Mutating a nanobody against a SiaC family protein

The target is a SiaC family regulatory phosphoprotein domain-containing protein from an unclassified Sulfurovum.

Target sequence: MTKLHIKATKSSPEILLDPTTHQHTLKGESYPENSLEFYREFFDWIDAYIDTLEDTQEVIFNIELIYFNSSSSKVLMDLFDIFDDACEEGKSIAVNWIYNEDNDAILEYGEEFAEDYENLKFNFVVI

Starting nanobody, numbered sequentially: DVQLQASGGGSVQAGGSLRLSCVASQNISSFIGMGWYRQVPGSQRERVALILSGSTWYAGSVEGRFTISRDNAKNSIYLQMNNLKPEDSAVYYCRASDETGYWGQGTQVTVSS

In silico complex, binder last:
Amino acid sequence: MTKLHIKATKSSPEILLDPTTHQHTLKGESYPENSLEFYREFFDWIDAYIDTLEDTQEVIFNIELIYFNSSSSKVLMDLFDIFDDACEEGKSIAVNWIYNEDNDAILEYGEEFAEDYENLKFNFVVI
Amino acid sequence: DVQLQASGGGSVQAGGSLRLSCVASQNISSFIGMGWYRQVPGSQRERVALILSGSTWYAGSVEGRFTISRDNAKNSIYLQMNNLKPEDSAVYYCRASDETGYWGQGTQVTVSS
């Protein structure tokens, strides 16, 4: 597999997926006009990546979003469902939910996500 | 609990270099975020450099001139500051982050023209 790097725009985040370091990033703002279209390549990559992933390989997914709309919230739920299912099957995936100290709303969203998933570990990181 | 001791500040002429160090009282490998911030009197503290899990971030004003690094064996993080400008004069603070953000004591950097 090769890296996937999608550059940020005003309405869509930077996506950096690195299959050699196993450290991945979503960073910026997410309110794309068509979230399904924007995230299609991302999910295709994620599905292929999970299929090849060794159980002992530690994976870190860094989420540093300063804003996201309801359709992007659905994207995150779909992503975390995939990760939680993989963790239930023995994969070692953790999410770092990164938030600015001044952004209580982002922290609260992360806490709400974390309550929904038994197997996926969330780490909250204040910056 | 967690104590961070920053050092390496001082006075230097423009174009010079300084290296800041920050030593933690406990194992820094447990922190997900490590960073350097700076503050000029009367202004808010600004983020200068951040290291998160395998990524680094730099403020636009220092990119290409400053490099953040960490050494888990020495419980330390560093900020290498090259090509210093008078605008870089500030008190520099290190920070270690997980759900709690811990601050170090400041170290003064003064760059004269």

All structures and outcomes here come from computation, not from an assay.

The first design, carrying Asp98Phe in CDR3, is predicted to bind far more loosely than the starting nanobody, which remains the incumbent. Asp98 shares a main-chain hydrogen bond with target Val126, whereas the mutant cannot be placed reliably. Phenylalanine has the same backbone, so its bulky ring is the likely problem.

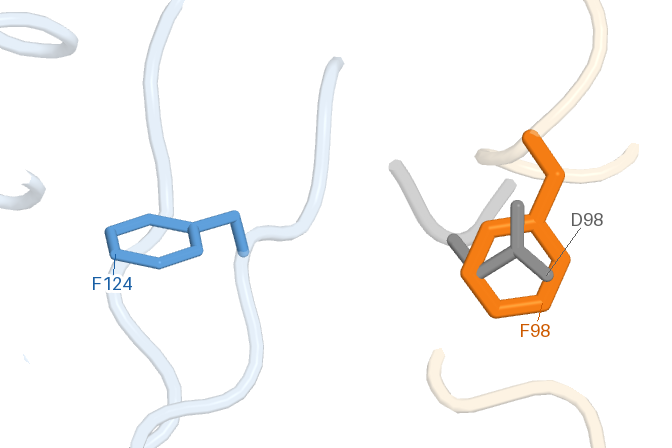
Asp98Phe overlaid on the earlier pose near target Phe124, with the old side chain gray, the new one orange and target residues blue. Here and below, any dashes link polar atoms that lie close in one sampled model; the text goes by what most predictions agree on, which may be fewer bonds.

Once Leu52Ile is made in CDR2, the binder is expected to grip more tightly, and this design becomes the incumbent. Both side chains rest against target Ile98, but isoleucine branches nearer the backbone and may fit this strand better. Binder Ser53 also gains a backbone hydrogen bond to target Gln23, while framework Arg47 loses its bond to target Asn100.

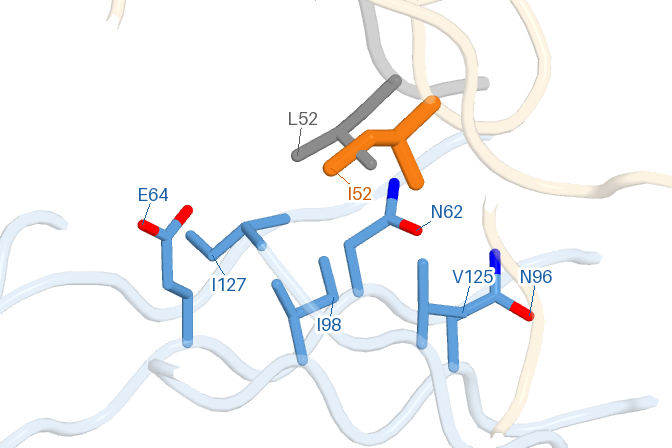
Leu52Ile with target Asn96, Ile98, Val125 and Ile127.

The CDR3 variant Asp98Ser/Gly101Tyr is predicted to associate far less readily than the incumbent. Binder Asp98 pairs with the backbone of target Val126, which binder Gly101 only grazes. No dependable pose emerges after the change, and either mutation could be responsible.

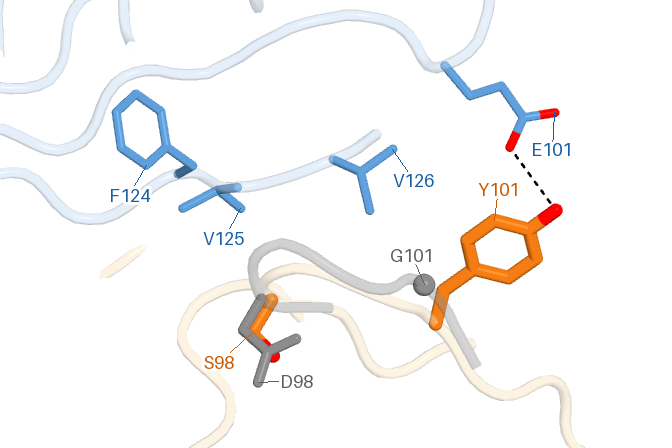
Asp98Ser/Gly101Tyr with target Glu101, Phe124, Val125 and Val126.

Ile52Met falls far short of the incumbent in the predictions. The contact with target Ile98 gives way to an uncertain binding mode. Methionine is hydrophobic too, but longer and more flexible, which suggests that this site prefers the compact, branched shape shared by leucine and isoleucine.

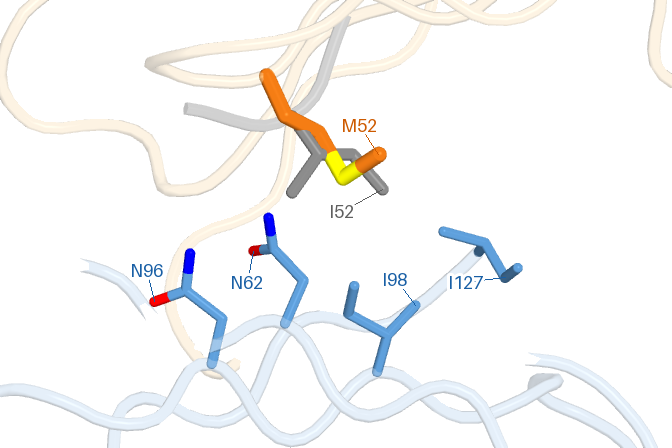
Ile52Met overlaid on the earlier pose near target Asn62, Asn96, Ile98 and Ile127.

The sequence containing Leu50Lys/Arg95Gly is computed to bind far more loosely, with no settled pose. In the incumbent, Leu50 of CDR2 lies against target Ile127, and Arg95 of CDR3 forms a salt bridge with target Glu101. The mutations put a charge at a hydrophobic contact and remove an ion pair, both plausible costs.

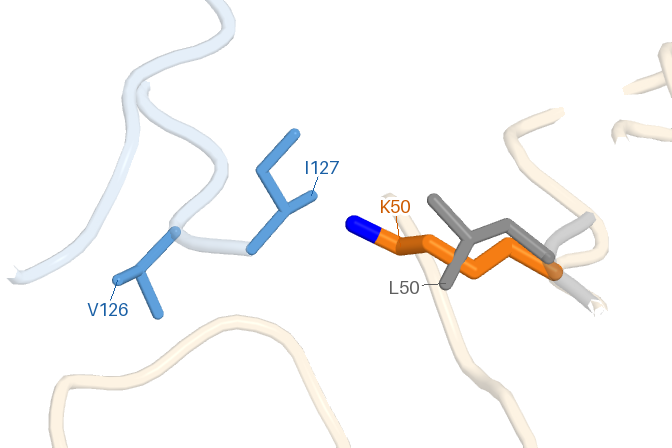
Leu50Lys overlaid on the earlier pose near target Val126 and Ile127.

With Ser53Arg in CDR2, the predicted grip is much weaker than the incumbent's. Ser53 hydrogen-bonds to target Asn96 and makes a backbone bond with target Gln23, while the arginine design has no trustworthy placement. A long, charged side chain probably cannot serve where a small hydroxyl meets the target's strands.

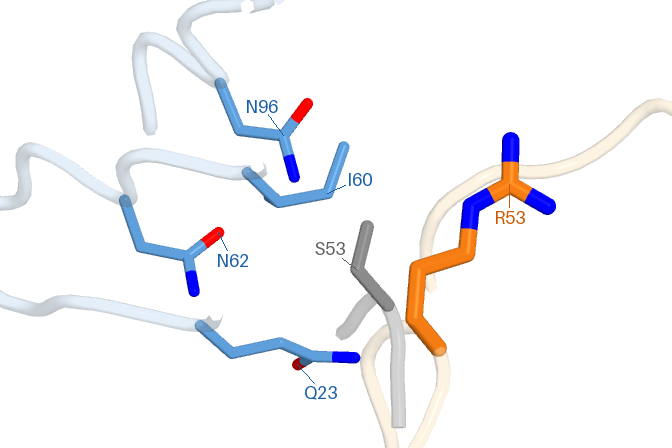
Ser53Arg overlaid on the earlier pose near target Gln23, Ile60, Asn62 and Asn96.

The Ser55Asn/Glu99Arg variant is expected to associate more readily, and it takes over as incumbent. In CDR3, Glu99 sits near the like charge of Glu111 on a target helix. Arg99 turns that repulsion into a salt bridge and keeps the backbone bonds to target Tyr99 and Phe124, though it leans less on the latter. In CDR2, Asn55 adds target Thr25 to its light contacts, and binder Arg47 gains a bond to the backbone of target Ile127. The charge reversal is an appealing explanation, but it is not tested alone.

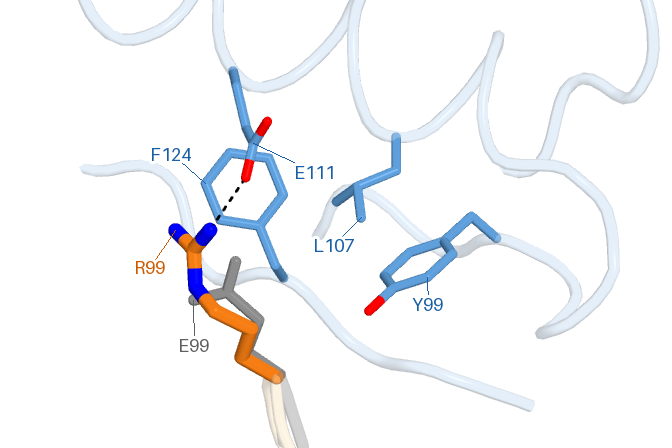
Glu99Arg with target Tyr99, Leu107, Glu111 and Phe124.

Asp98Asn outperforms the incumbent in the predictions and is carried forward. The main-chain bond to target Val126 is unchanged, so the contacts do not explain the gain. Asparagine keeps the size of aspartate without its charge, which may suit an acidic target.

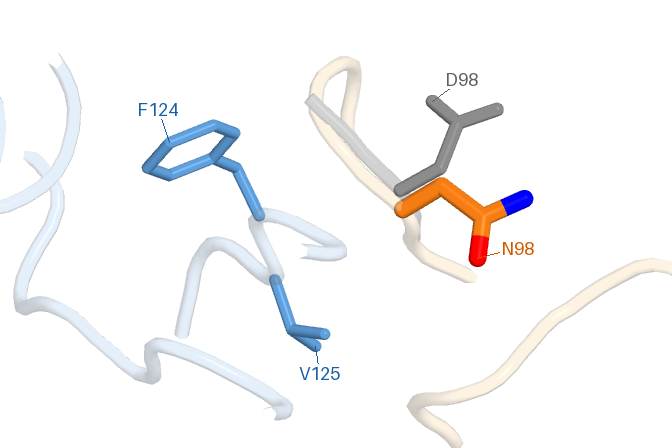
Asp98Asn with target Phe124 and Val125.

The sequence containing Ser97Ala in CDR3 is predicted to bind about as tightly as the incumbent, which keeps its serine. Alanine still nestles against target Val126 but gives up the hydrogen bond to that residue's backbone. A small side chain that fits seems to matter more than the hydroxyl.

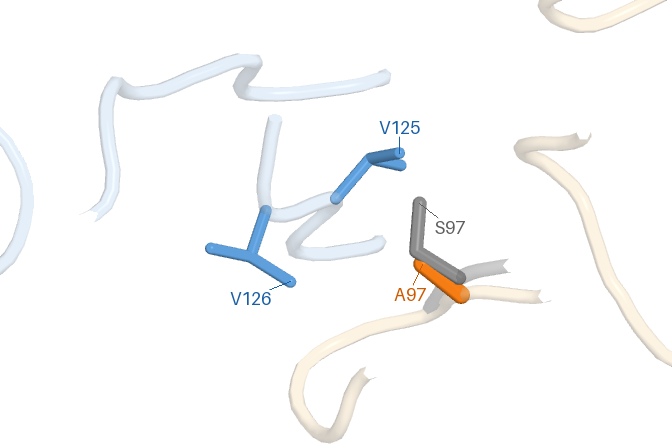
Ser97Ala with target Val125 and Val126.

Once Arg95Trp/Arg99Trp is made, the modelled grip is far looser and the pose becomes doubtful. The binder's arginines form salt bridges with target Glu101 and Glu111, and Arg99 also lies against target Leu107. Tryptophan offers hydrophobic surface but no positive charge, so lost ion pairs, added bulk or both may be to blame.

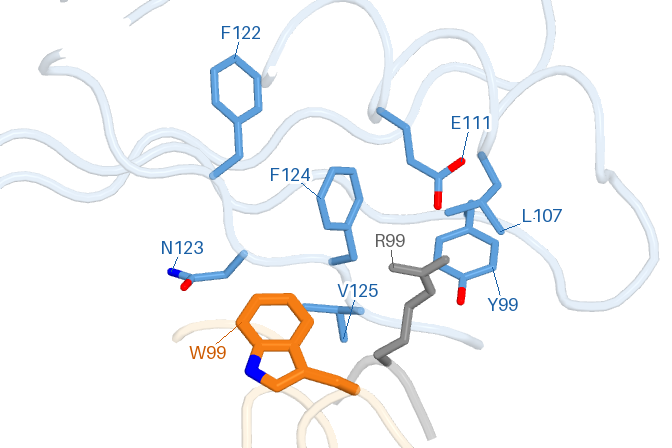
Arg99Trp overlaid on the earlier pose near target Tyr99, Leu107, Glu111 and Phe124.

The Gly101Glu variant is computed to associate far less readily than the incumbent. Where the binder's glycine merely brushes target Val126, the new glutamate approaches the target's own Glu101. Repulsion between the carboxylates is a likely cause, and a new contact between binder Arg95 and target Ile127 does not compensate.

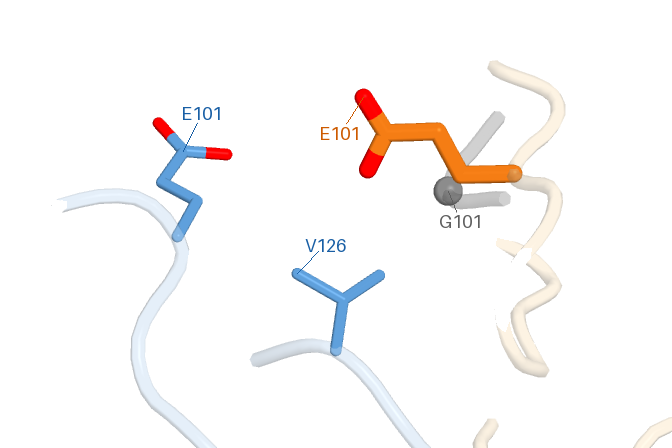
Gly101Glu with target Glu101 and Val126.

Thr100Arg/Gly101Asn in CDR3 underperforms the incumbent by a wide predicted margin. Both original residues make only glancing contact with target Val126, yet the mutant finds no convincing pose. Those contacts say little about why, although losing glycine could restrict the shape of the loop.

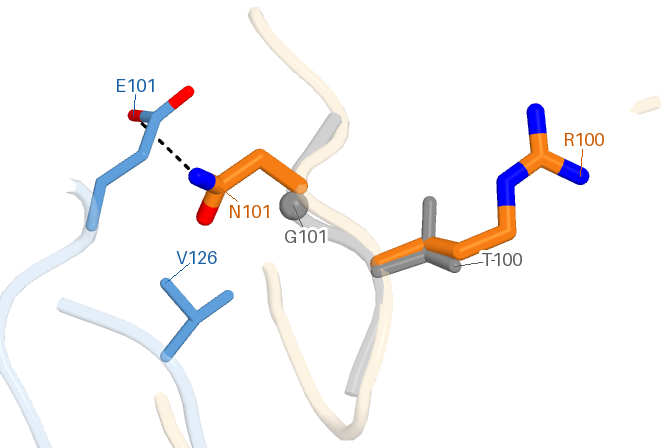
Thr100Arg/Gly101Asn with target Glu101 and Val126.

The sequence containing Ser53Asp/Ser97Arg is expected to bind far more loosely, and its placement is unresolved. The two binder serines hydrogen-bond to target Asn96 and the backbone of target Val126. Each becomes larger and charged at a close contact, and their effects cannot be separated.

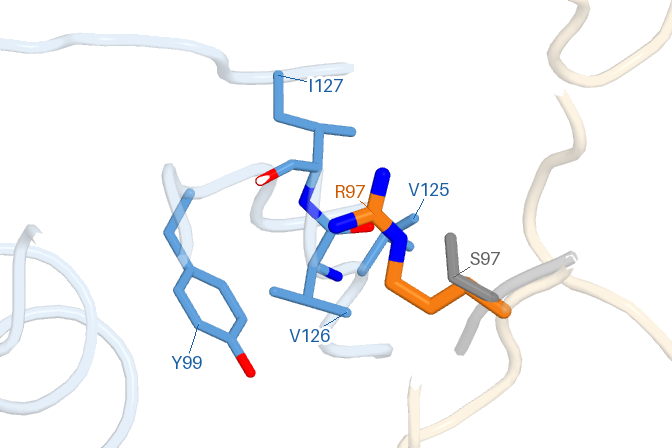
Ser97Arg overlaid on the earlier pose near target Tyr99, Val125, Val126 and Ile127.

With Asn55Gly, the binder is predicted to grip more loosely than the incumbent. Asn55 skims target Gln23, Thr25 and Asn62, whereas glycine reaches only Gln23. Although binder Gly54 gains a backbone bond to Gln23, the loss of light polar contacts, or a more flexible CDR2, seems to cost more.

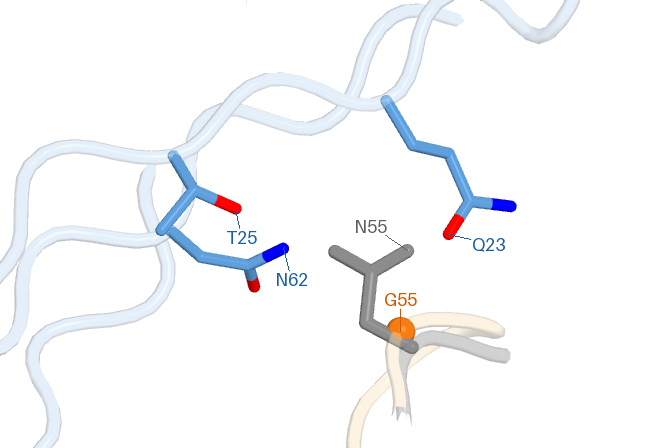
Asn55Gly with target Gln23, Thr25 and Asn62.

The CDR2 variant Gly54Leu/Trp57Gln is predicted to associate more readily and becomes the incumbent. Gly54 and Trp57 scarcely reach target Gln23 and Lys27, respectively. Leu54 now lies against Gln23 and makes a backbone bond with it. Gln57 rests along Lys27 and hydrogen-bonds to both it and target Glu64, a job suited to an amide that can accept and donate. Binder Ser53 loses its bond to Gln23, and Arg47 its bond to target Ile127. Both mutations add contacts, so the credit belongs to the pair.

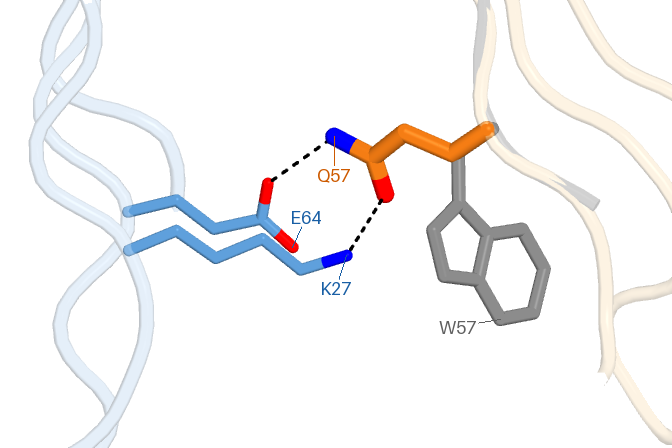
Trp57Gln with target Lys27 and Glu64.

Ile52Glu trails far behind the incumbent in the predictions and leaves no reliable pose. A carboxylate replaces the hydrocarbon that meets target Ile98, and burying it would probably be costly. Together with the methionine result, this points to a need for both nonpolar character and branched shape.

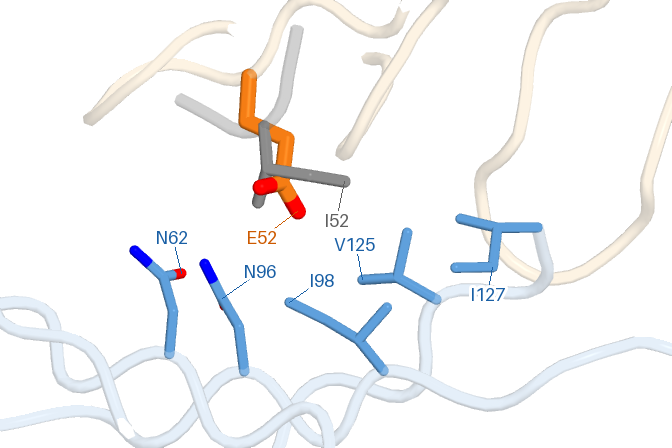
Ile52Glu overlaid on the earlier pose near target Asn96, Ile98, Val125 and Ile127.

The sequence containing Gly33Asp/Gly101Tyr is computed to bind far more loosely, with an uncertain orientation. Gly33 in CDR1 and Gly101 in CDR3 lightly touch target Val125 and Val126, respectively, and may leave little room for side chains. Every design that replaces binder Gly101 fares poorly, though only glutamate is tested alone.

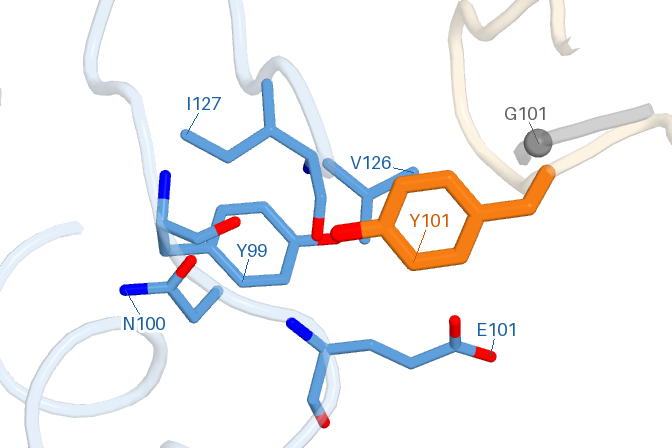
Gly101Tyr overlaid on the earlier pose near target Asn100, Glu101, Val126 and Ile127.

Once Arg95Thr is made, the expected grip is looser than the incumbent's. Arg95 forms a salt bridge with target Glu101 and bonds to the backbone of target Ile127, while the shorter threonine holds no lasting contact. Binder Arg47 leaves target Asn100 and Ile127 for a salt bridge with target Glu64, near the like charge of target Lys27, against which binder Gln57 no longer rests. Arg95 thus appears to steady the wider interface.

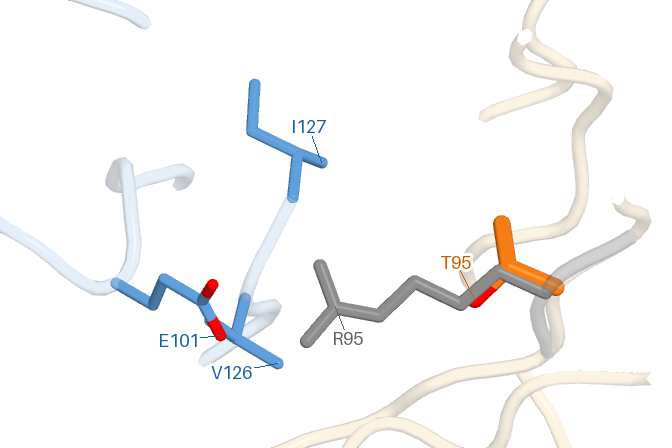
Arg95Thr with target Glu101, Val126 and Ile127.

The Asn55His/Gln57Ala variant is predicted to associate less readily than the incumbent. Asn55, by now hydrogen-bonded to target Thr25, gives way to a histidine that only brushes the surrounding surface. Alanine cannot make the bonds of Gln57 to target Lys27 and Glu64. Either loss could explain the decline.

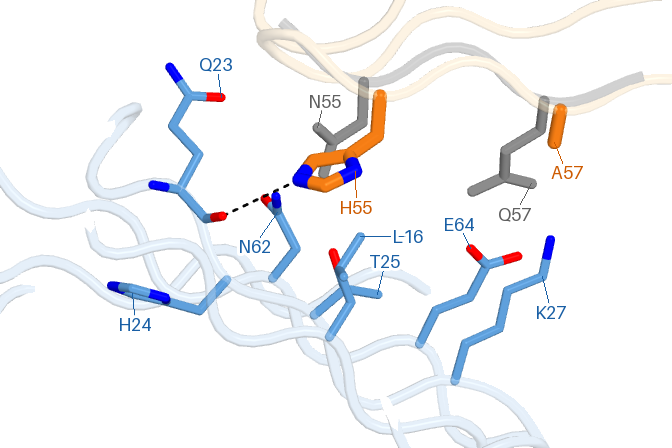
Asn55His/Gln57Ala with target Gln23, Thr25, Lys27, Asn62 and Glu64.

The best design overall carries Leu52Ile/Gly54Leu/Ser55Asn/Trp57Gln/Asp98Asn/Glu99Arg. It has a confidently modelled interface and is predicted to bind far more tightly than the starting nanobody.

Final sequence: DVQLQASGGGSVQAGGSLRLSCVASQNISSFIGMGWYRQVPGSQRERVALIISLNTQYAGSVEGRFTISRDNAKNSIYLQMNNLKPEDSAVYYCRASNRTGYWGQGTQVTVSS

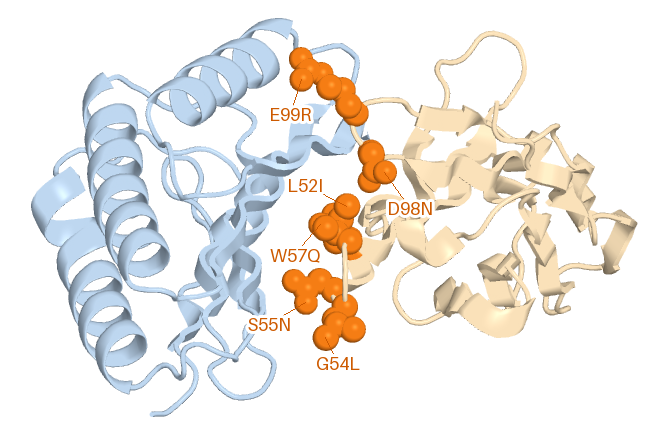
The final complex, with the target pale blue, the binder pale orange and side chains that differ from the start as orange spheres.

Against this target, the predictions favor a CDR3 whose backbone pairs with the strand bearing target Phe124 and Val126. They favor a small residue at binder position 97, neutral asparagine at 98, and arginines at 95 and 99 to meet target Glu101 and Glu111. Branched hydrophobic side chains at binder positions 32, 50 and 52 cover target Val125, Ile127 and Ile98, with framework Arg47 bonding to target Asn100 alongside.

Elsewhere in CDR2, the favored combination is serine at 53 for target Asn96, leucine at 54 against target Gln23, and amides at 55 and 57 for target Thr25, Lys27 and Glu64. The predictions argue against acidic side chains near the target's glutamates, methionine or glutamate at binder position 52, bulk at 53 or 98, and replacing binder Arg95 or Gly101.